Antibody Fv variants against a bacterial GIY-YIG nuclease family protein

Target, a GIY-YIG nuclease family protein: MRRHRYFVYILSNKYDTTLYIGFTNDLRRRLTEHREKLSEFSSKYRLTKLVYFEEHQYVLNARQRERTLKHWNREWKDKLVSDVNPDWRDLSDQIPLD

Starting Fv, with VH and VL each numbered sequentially: VH: QVQLVQSGAEVKKPGSSVKVSCKASGYISITDHVSWVRQAPGQGLEWMGRIYLLLGTTNYAQKFQGRVTITADKSTSTAYMELSSLRSEDTAVYYCARAFVDGGSFRVLQYWGQGTTVTVSS VL: QSVLTQPPSASGTPGQRVTISCSGSSSKVRGLSINWYQQLPGTAPKLLIYDNNKRPRGVPDRFSGSKSGTSASLAISGLQSEDEADYYCAAYDLFDKVYVFGGGIKLTVL

In silico complex, binder last:
Amino acid sequence: MRRHRYFVYILSNKYDTTLYIGFTNDLRRRLTEHREKLSEFSSKYRLTKLVYFEEHQYVLNARQRERTLKHWNREWKDKLVSDVNPDWRDLSDQIPLD
Amino acid sequence: QVQLVQSGAEVKKPGSSVKVSCKASGYISITDHVSWVRQAPGQGLEWMGRIYLLLGTTNYAQKFQGRVTITADKSTSTAYMELSSLRSEDTAVYYCARAFVDGGSFRVLQYWGQGTTVTVSS
Amino acid sequence: QSVLTQPPSASGTPGQRVTISCSGSSSKVRGLSINWYQQLPGTAPKLLIYDNNKRPRGVPDRFSGSKSGTSASLAISGLQSEDEADYYCAAYDLFDKVYVFGGGIKLTVL
Repeated sequence: MRRHRYFVYILSNKYDTTLYIGFTNDLRRRLTEHREKLSEFSSKYRLTKLVYFEEHQYVLNARQRERTLKHWNREWKDKLVSDVNPDWRDLSDQIPLD
Repeated sequence: QVQLVQSGAEVKKPGSSVKVSCKASGYISITDHVSWVRQAPGQGLEWMGRIYLLLGTTNYAQKFQGRVTITADKSTSTAYMELSSLRSEDTAVYYCARAFVDGGSFRVLQYWGQGTTVTVSS
Repeated sequence: QSVLTQPPSASGTPGQRVTISCSGSSSKVRGLSINWYQQLPGTAPKLLIYDNNKRPRGVPDRFSGSKSGTSASLAISGLQSEDEADYYCAAYDLFDKVYVFGGGIKLTVL
């Protein structure tokens, strides 16, 4: 079984001007899905850089965390990312393998 | 069920350094942090700093900046806290703590080591 | 000045409901999530409450937490002699990147 975990994650565009907050039980697949939808959108809206993720054991806590983060203002979201990822690196190479 | 086992008690002279280890067993979140918290005799809890295990990002309380170094070795599931230039007021119990659980929004400290007593005396 | 302030002591009798307080010293505490820790004599702290009002598995439901503005409370119903301990409120300040503890409150069960 490759999934016993839940992830709340943040994507940014190349310039870190737009953020997307999501929730998934399969972060690698979800990131692939976001990247596969690129052909129809401008590069300004391509939300494909994984700048943050956190693991949760229980689905209800992950859902509540996602809702909370979506309602944060941008300054709080920026602080959350920079707290652990000060260079705003793409973290896709850090997603756990099965 | 995460268990944290710390290294044994130490007696140190002023001006020396101490390095305390904290070995984890059981399930460990990859986005976990390891915090170090100390408690002087008869005093409250005092956070010293943390390391974010995924990226190695560290953050130290201002009081300890320049004297504390927190590191981790993922291959052995062990975190370390080194405190230099020891003084008598550094006599305390030193705890490691990890925040794995329902991913609490602000680094909940769920699992604690047993504590390591460090005594600084001449 | 502490970011989180607690009275030094509290007391109660077996079977009572007691409330232990934690006060934020500034308006920034309004945005912080409060955690509560119990420390029995000679032992490591134990998480009782996280994110203001959530209990981890294994903590009895007679422990409950709440937060209003910059003030937080831990309530213990059906007080038992083994509840005699030190209780700490705590929060992570994301902006200053510091984990803060209140000064702790010694609960005596009479």

Every structure and outcome here reflects a computed view of the interface rather than a laboratory measurement.

The first variant, VL Y92E with VL F95N, left predicted binding essentially unchanged from the start. VL Tyr92 had packed against and hydrogen-bonded to target Asp83, whereas Glu92 put a like charge beside it. VL Asn95 traded aromatic packing on target Glu75, Trp76 and Lys79 for a backbone hydrogen bond to Lys79. The contacts did not explain this tolerance, and neither change was kept.

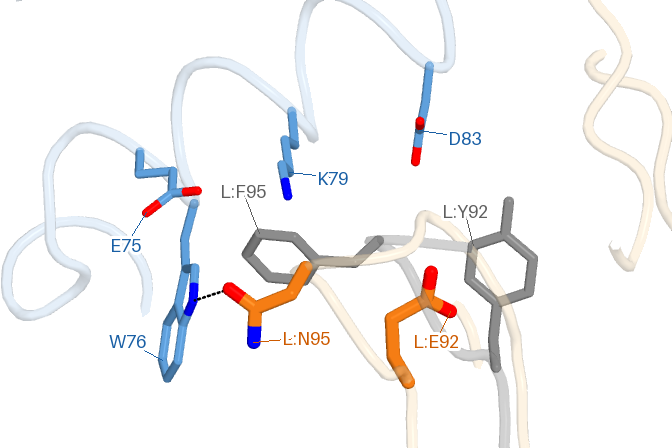
VL F95N and Y92E (old side chains gray, new orange) with target Glu75, Trp76, Lys79 and Asp83 (blue). Here and below, any dashes link polar atoms that lie close in one sampled model; only those that persist from model to model count as bonds in the text.

VH T31N with VH R107E also made little difference to predicted binding, so the starting design stayed. VH Asn31 contacted target Phe53 but lacked the threonine's contacts with Glu54 and the Glu55 backbone. VH Glu107 gave up a salt bridge to target Asp83, suggesting that this bridge was dispensable.

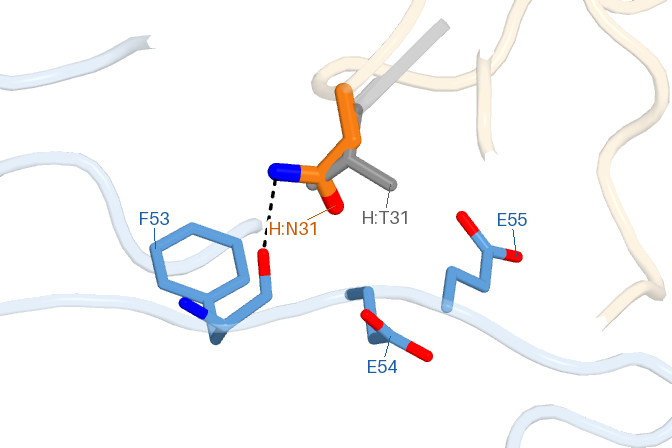
VH T31N with target Phe53, Glu54 and Glu55.

With VH V101H and F106Y, both in CDR-H3, the modelled interface improved. VH Phe106 had rested on target Trp72 and Trp76, while Tyr106 lay against Leu80 and Asp83 and hydrogen-bonded to the latter. VH His101, like the valine, only grazed the target. The added hydroxyl plausibly suited the carboxylate, though neither change was tested alone. Both were carried forward.

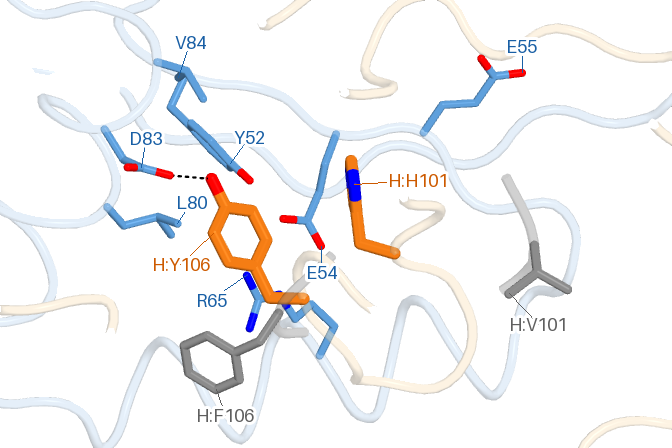
VH F106Y and V101H with target residues including Glu54, Glu55, Leu80 and Asp83.

VH Y52R with VH G104E was predicted to impair binding severely relative to the best design so far. VH Arg52 kept the packing on target Val84 and bonded to the Asp83 backbone, but VH Arg50 lost its hold on Asp83, and VH Thr57 its bond to Val84. The second arginine may have displaced the first. VH Glu104 found no stable partner.

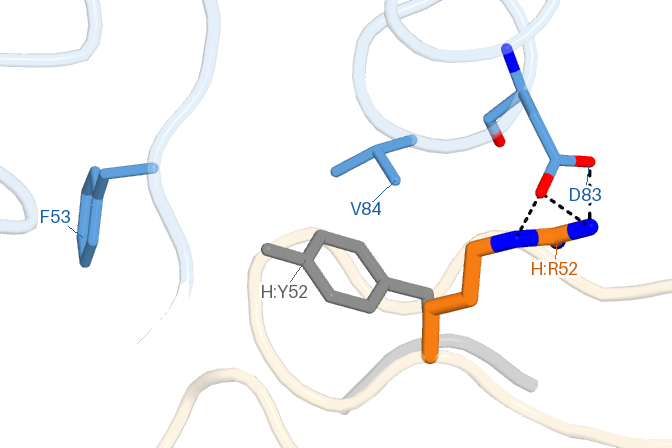
VH Y52R with target Phe53, Asp83 and Val84.

VH R107Q with VH V108T improved predicted binding, and both were kept. VH Gln107 only brushed target Asp83, where arginine had formed a salt bridge, and VH residue 108 made no lasting contact before or after. VH Asp102 gained contacts with target Gln57 and the Tyr58 backbone, so the benefit may have come indirectly, through the shape of CDR-H3.

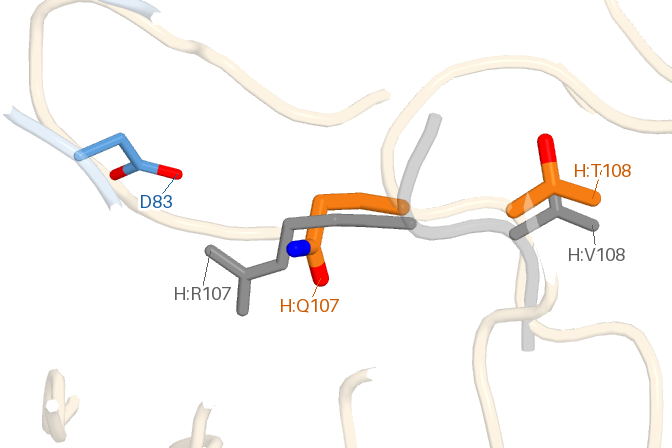
VH R107Q and V108T with target Asp83.

Combining VH L54G with VL Y92S reduced predicted binding. Glycine removed the packing of VH Leu54 on target Phe53 and Gln94, and the short VL Ser92 no longer held target Asp83. Either loss could have been responsible.

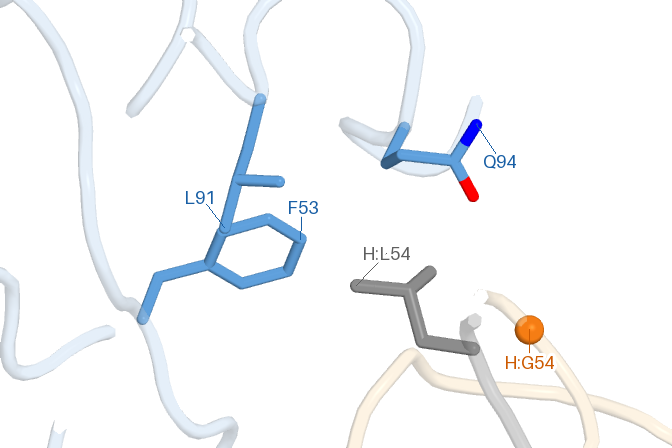
VH L54G with target Phe53, Leu91 and Gln94.

With VH R50N and L54P in CDR-H2, the modelled interface deteriorated. The shorter, neutral VH Asn50 lost arginine's salt bridge and hydrogen bond to target Asp83. VH Pro54 left target Phe53 and only skimmed Gln94, so polar and nonpolar contacts went together.

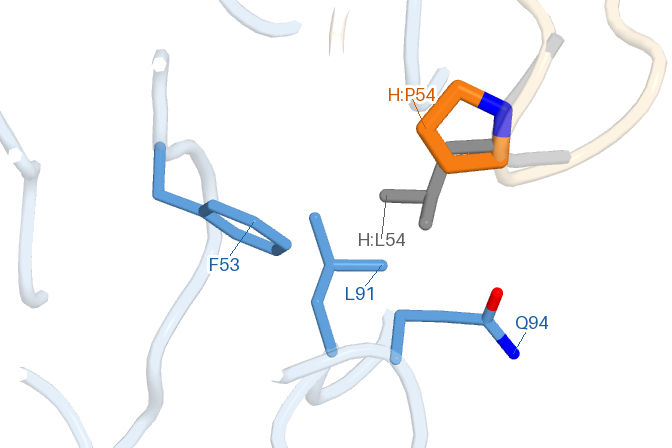
VH L54P with target Phe53, Leu91 and Gln94.

VH T57F with VL F95Y greatly reduced predicted binding. VH Thr57 had hydrogen-bonded to the target Val84 backbone and packed against Val84 and Pro86, whereas phenylalanine, bulkier and lacking a hydroxyl, kept only Pro86. VL Tyr95 retained target Glu75 and Lys79 but lost Trp76.

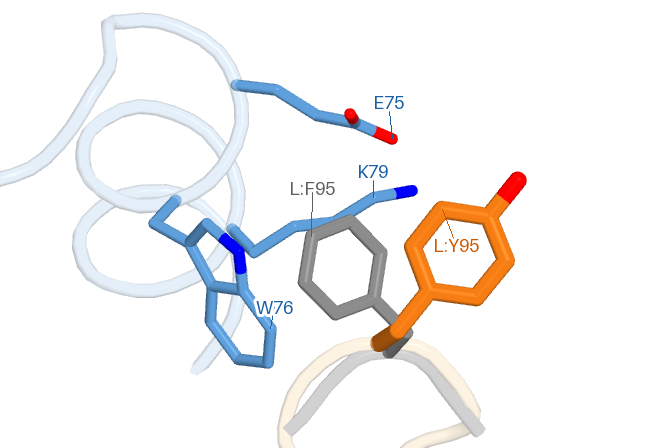
VL F95Y with target Glu75, Trp76 and Lys79.

The variant with VH Y27N and T57D was predicted to impair binding. VH Asn27 still touched target Arg3 but lost tyrosine's hydrogen bond to Glu55. VH Asp57, like phenylalanine before it, kept only target Pro86, suggesting that threonine fitted particularly well beside Val84.

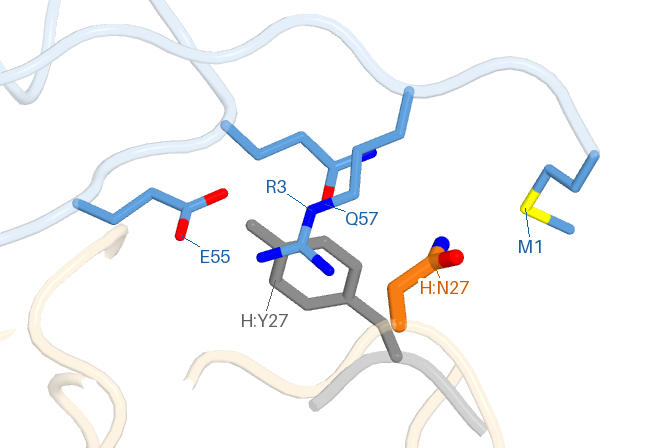
VH Y27N with target Met1, Arg3, Glu55 and Gln57.

After VL P56L and K97S, predicted binding was about the same, and the pair was set aside. VL residue 56 had no stable target contact in either form. VL Lys97 had bonded to the target Ser82 backbone and lain against Asp83, while Ser97 hydrogen-bonded to Asp83, apparently an even exchange.

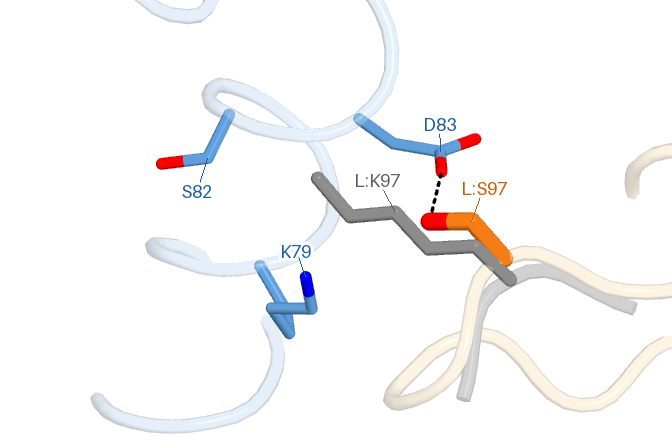
VL K97S with target Lys79, Ser82 and Asp83.

When VL K97S was paired with VH G103L, the modelled interface improved, and this became the best design so far. VL Ser97 again bonded to target Asp83. VH Leu103, like glycine, only grazed target Asn61, but VH His101 gained packing and a backbone hydrogen bond with target His56. Comparison with the previous variant pointed to the leucine, alone or together with the serine, perhaps because replacing a flexible glycine steadied the loop.

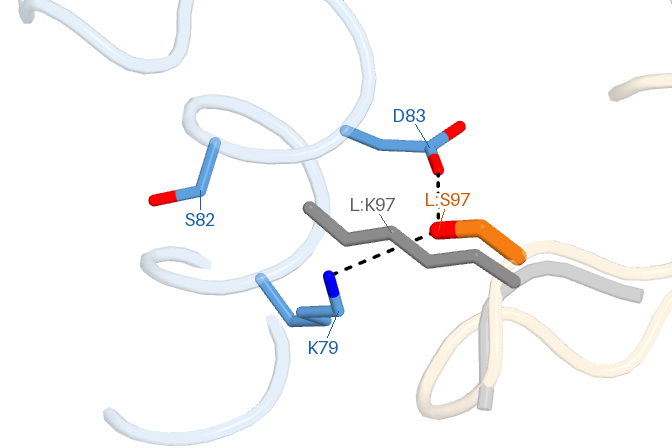
VL K97S in this pairing, with target Lys79, Ser82 and Asp83.

VH L55F with VH D102T sharply reduced predicted binding. VH Phe55 kept leucine's contacts with target Asn85 and Leu91 and added Gln94. VH Thr102 retained a backbone bond to target Asn61 but lost aspartate's bond to the Gln57 backbone and its packing on Tyr58. Those losses may have mattered, although the larger ring could also have fitted poorly.

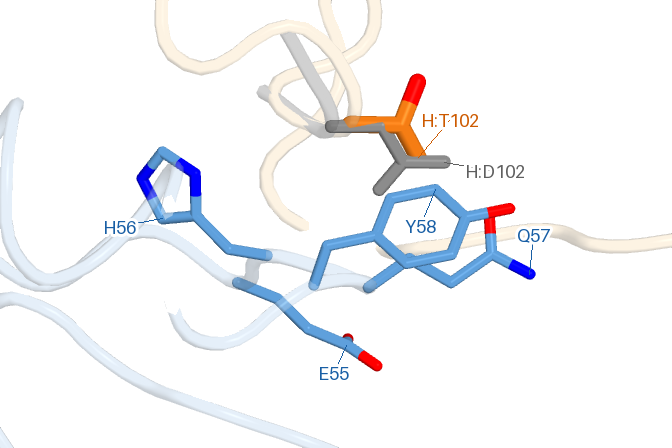
VH D102T with target Glu55, His56, Gln57 and Tyr58.

VH S29M and L54I together were predicted to impair binding. VH Met29 spread over target Glu55, His56 and Gln57 but lacked serine's hydrogen bond to Glu55. VH Ile54 kept leucine's partners, target Phe53 and Gln94, so any cost there probably lay in its branching.

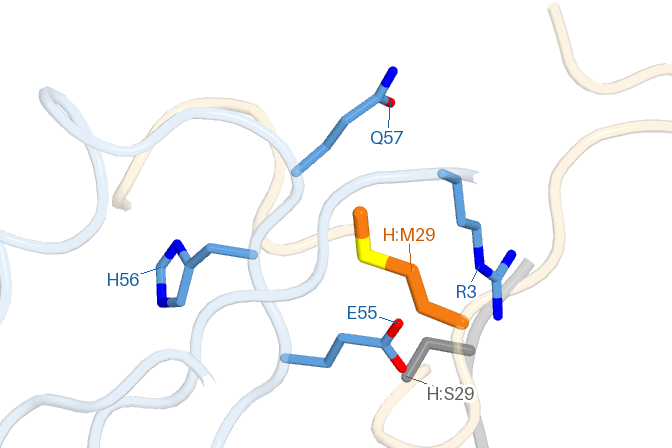
VH S29M with target Arg3, Glu55, His56 and Gln57.

With VH N59S and VL Y92K, the modelled interface deteriorated. VH Ser59 lost a faint contact with target Asp83, and VL Lys92 formed no salt bridge to replace tyrosine's contacts there. Since glutamate had been tolerated at VL position 92, losing the tyrosine seemed an incomplete explanation.

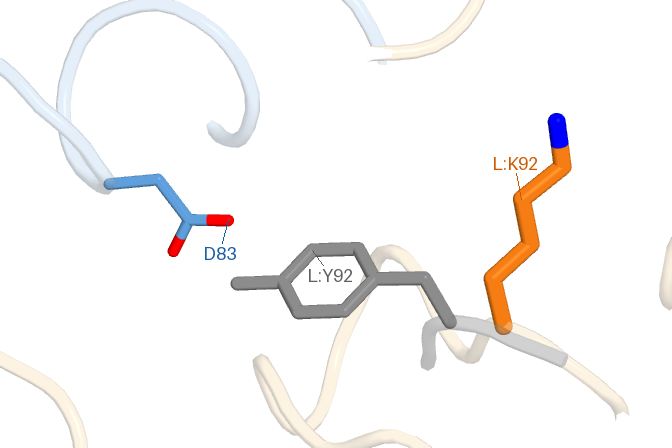
VL Y92K with target Asp83.

VH D102R with VH L103I reduced predicted binding. Like threonine, VH Arg102 packed against target Gln57 but lost the bond to its backbone and the contact with Tyr58, again suggesting a preference for the short, acidic aspartate. VH Ile103 lost leucine's light touch on target Asn61.

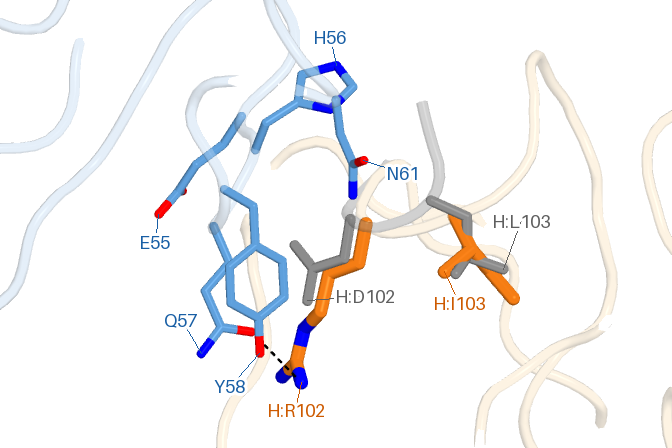
VH D102R and L103I with target residues including Gln57, Tyr58 and Asn61.

VH R50Y with VL S97N was predicted to impair binding greatly. Both new residues still hydrogen-bonded to target Asp83, but the salt bridge from VH Arg50 was gone, as was the packing of VH Tyr106 on that aspartate. Neutral hydrogen bonds apparently could not replace the positive charge.

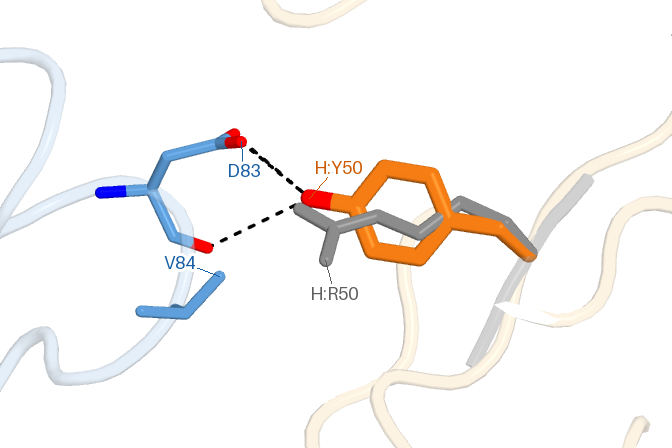
VH R50Y with target Asp83 and Val84.

With VH T31M and L54F, the modelled interface deteriorated markedly. VH Met31 packed against target Tyr52, Phe53 and Val84 but lost threonine's bond to the Glu55 backbone. VH Phe54 held neither of leucine's partners, and nearby CDR-H1 hydrogen bonds to target Arg3 and Glu55 disappeared. The added bulk may have shifted both loops.

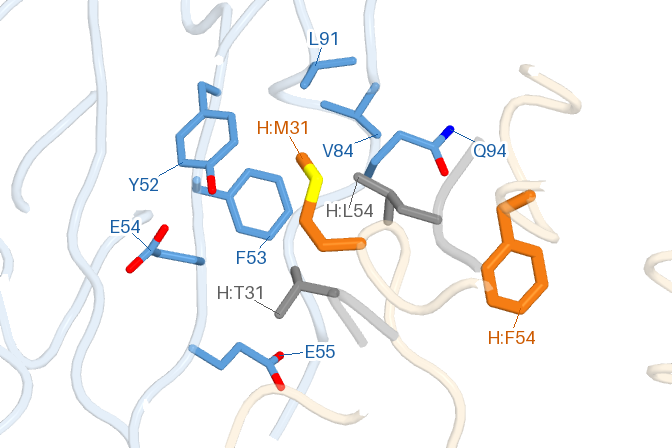
VH T31M and L54F with target residues including Tyr52, Phe53, Glu55, Val84 and Gln94.

The best design overall carried VH V101H, G103L, F106Y, R107Q and V108T with VL K97S. Its interface was modelled with confidence, and predicted binding was much improved over the start.

Final Fv: VH: QVQLVQSGAEVKKPGSSVKVSCKASGYISITDHVSWVRQAPGQGLEWMGRIYLLLGTTNYAQKFQGRVTITADKSTSTAYMELSSLRSEDTAVYYCARAFHDLGSYQTLQYWGQGTTVTVSS VL: QSVLTQPPSASGTPGQRVTISCSGSSSKVRGLSINWYQQLPGTAPKLLIYDNNKRPRGVPDRFSGSKSGTSASLAISGLQSEDEADYYCAAYDLFDSVYVFGGGIKLTVL

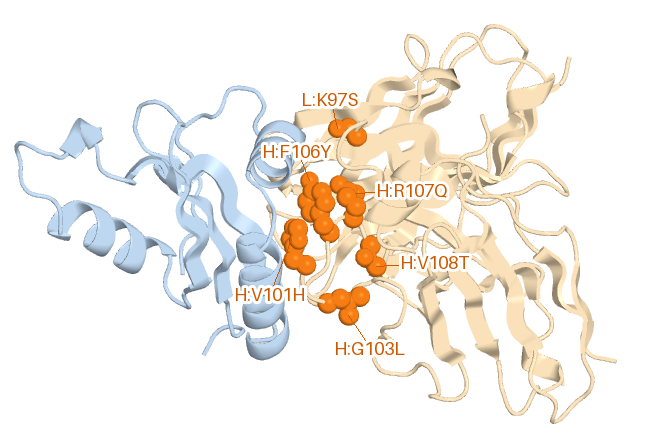
The final complex, with the target pale blue, the Fv pale orange and side chains differing from the start as orange spheres.

Overall, the predictions favored surrounding target Asp83 with a positive charge from VH Arg50 and hydroxyls from VH Tyr106, VL Tyr92 and VL Ser97, with no need for a charge at VH 107 or VL 97. They favored small hydrogen-bonding side chains at VH Ser29 and Thr31 for target Glu55, VH Thr57 for the target Val84 backbone, and VH Asp102 for the target Gln57 backbone. Nonpolar packing came from VH Leu54 and Leu55 near target Phe53 and Leu91, and from VL Leu94 and the more replaceable Phe95 along the target helix bearing Trp76 and Lys79. In CDR-H3, the preferred combination included His101 against target His56, plus Leu103, Gln107 and Thr108, which made little direct contact. Although paired changes left individual effects uncertain, the predictions argued against removing the charge at VH 50, adding an arginine at VH 52, replacing VH Leu54 or Asp102, or putting bulky side chains at VH 29, 31 or 57.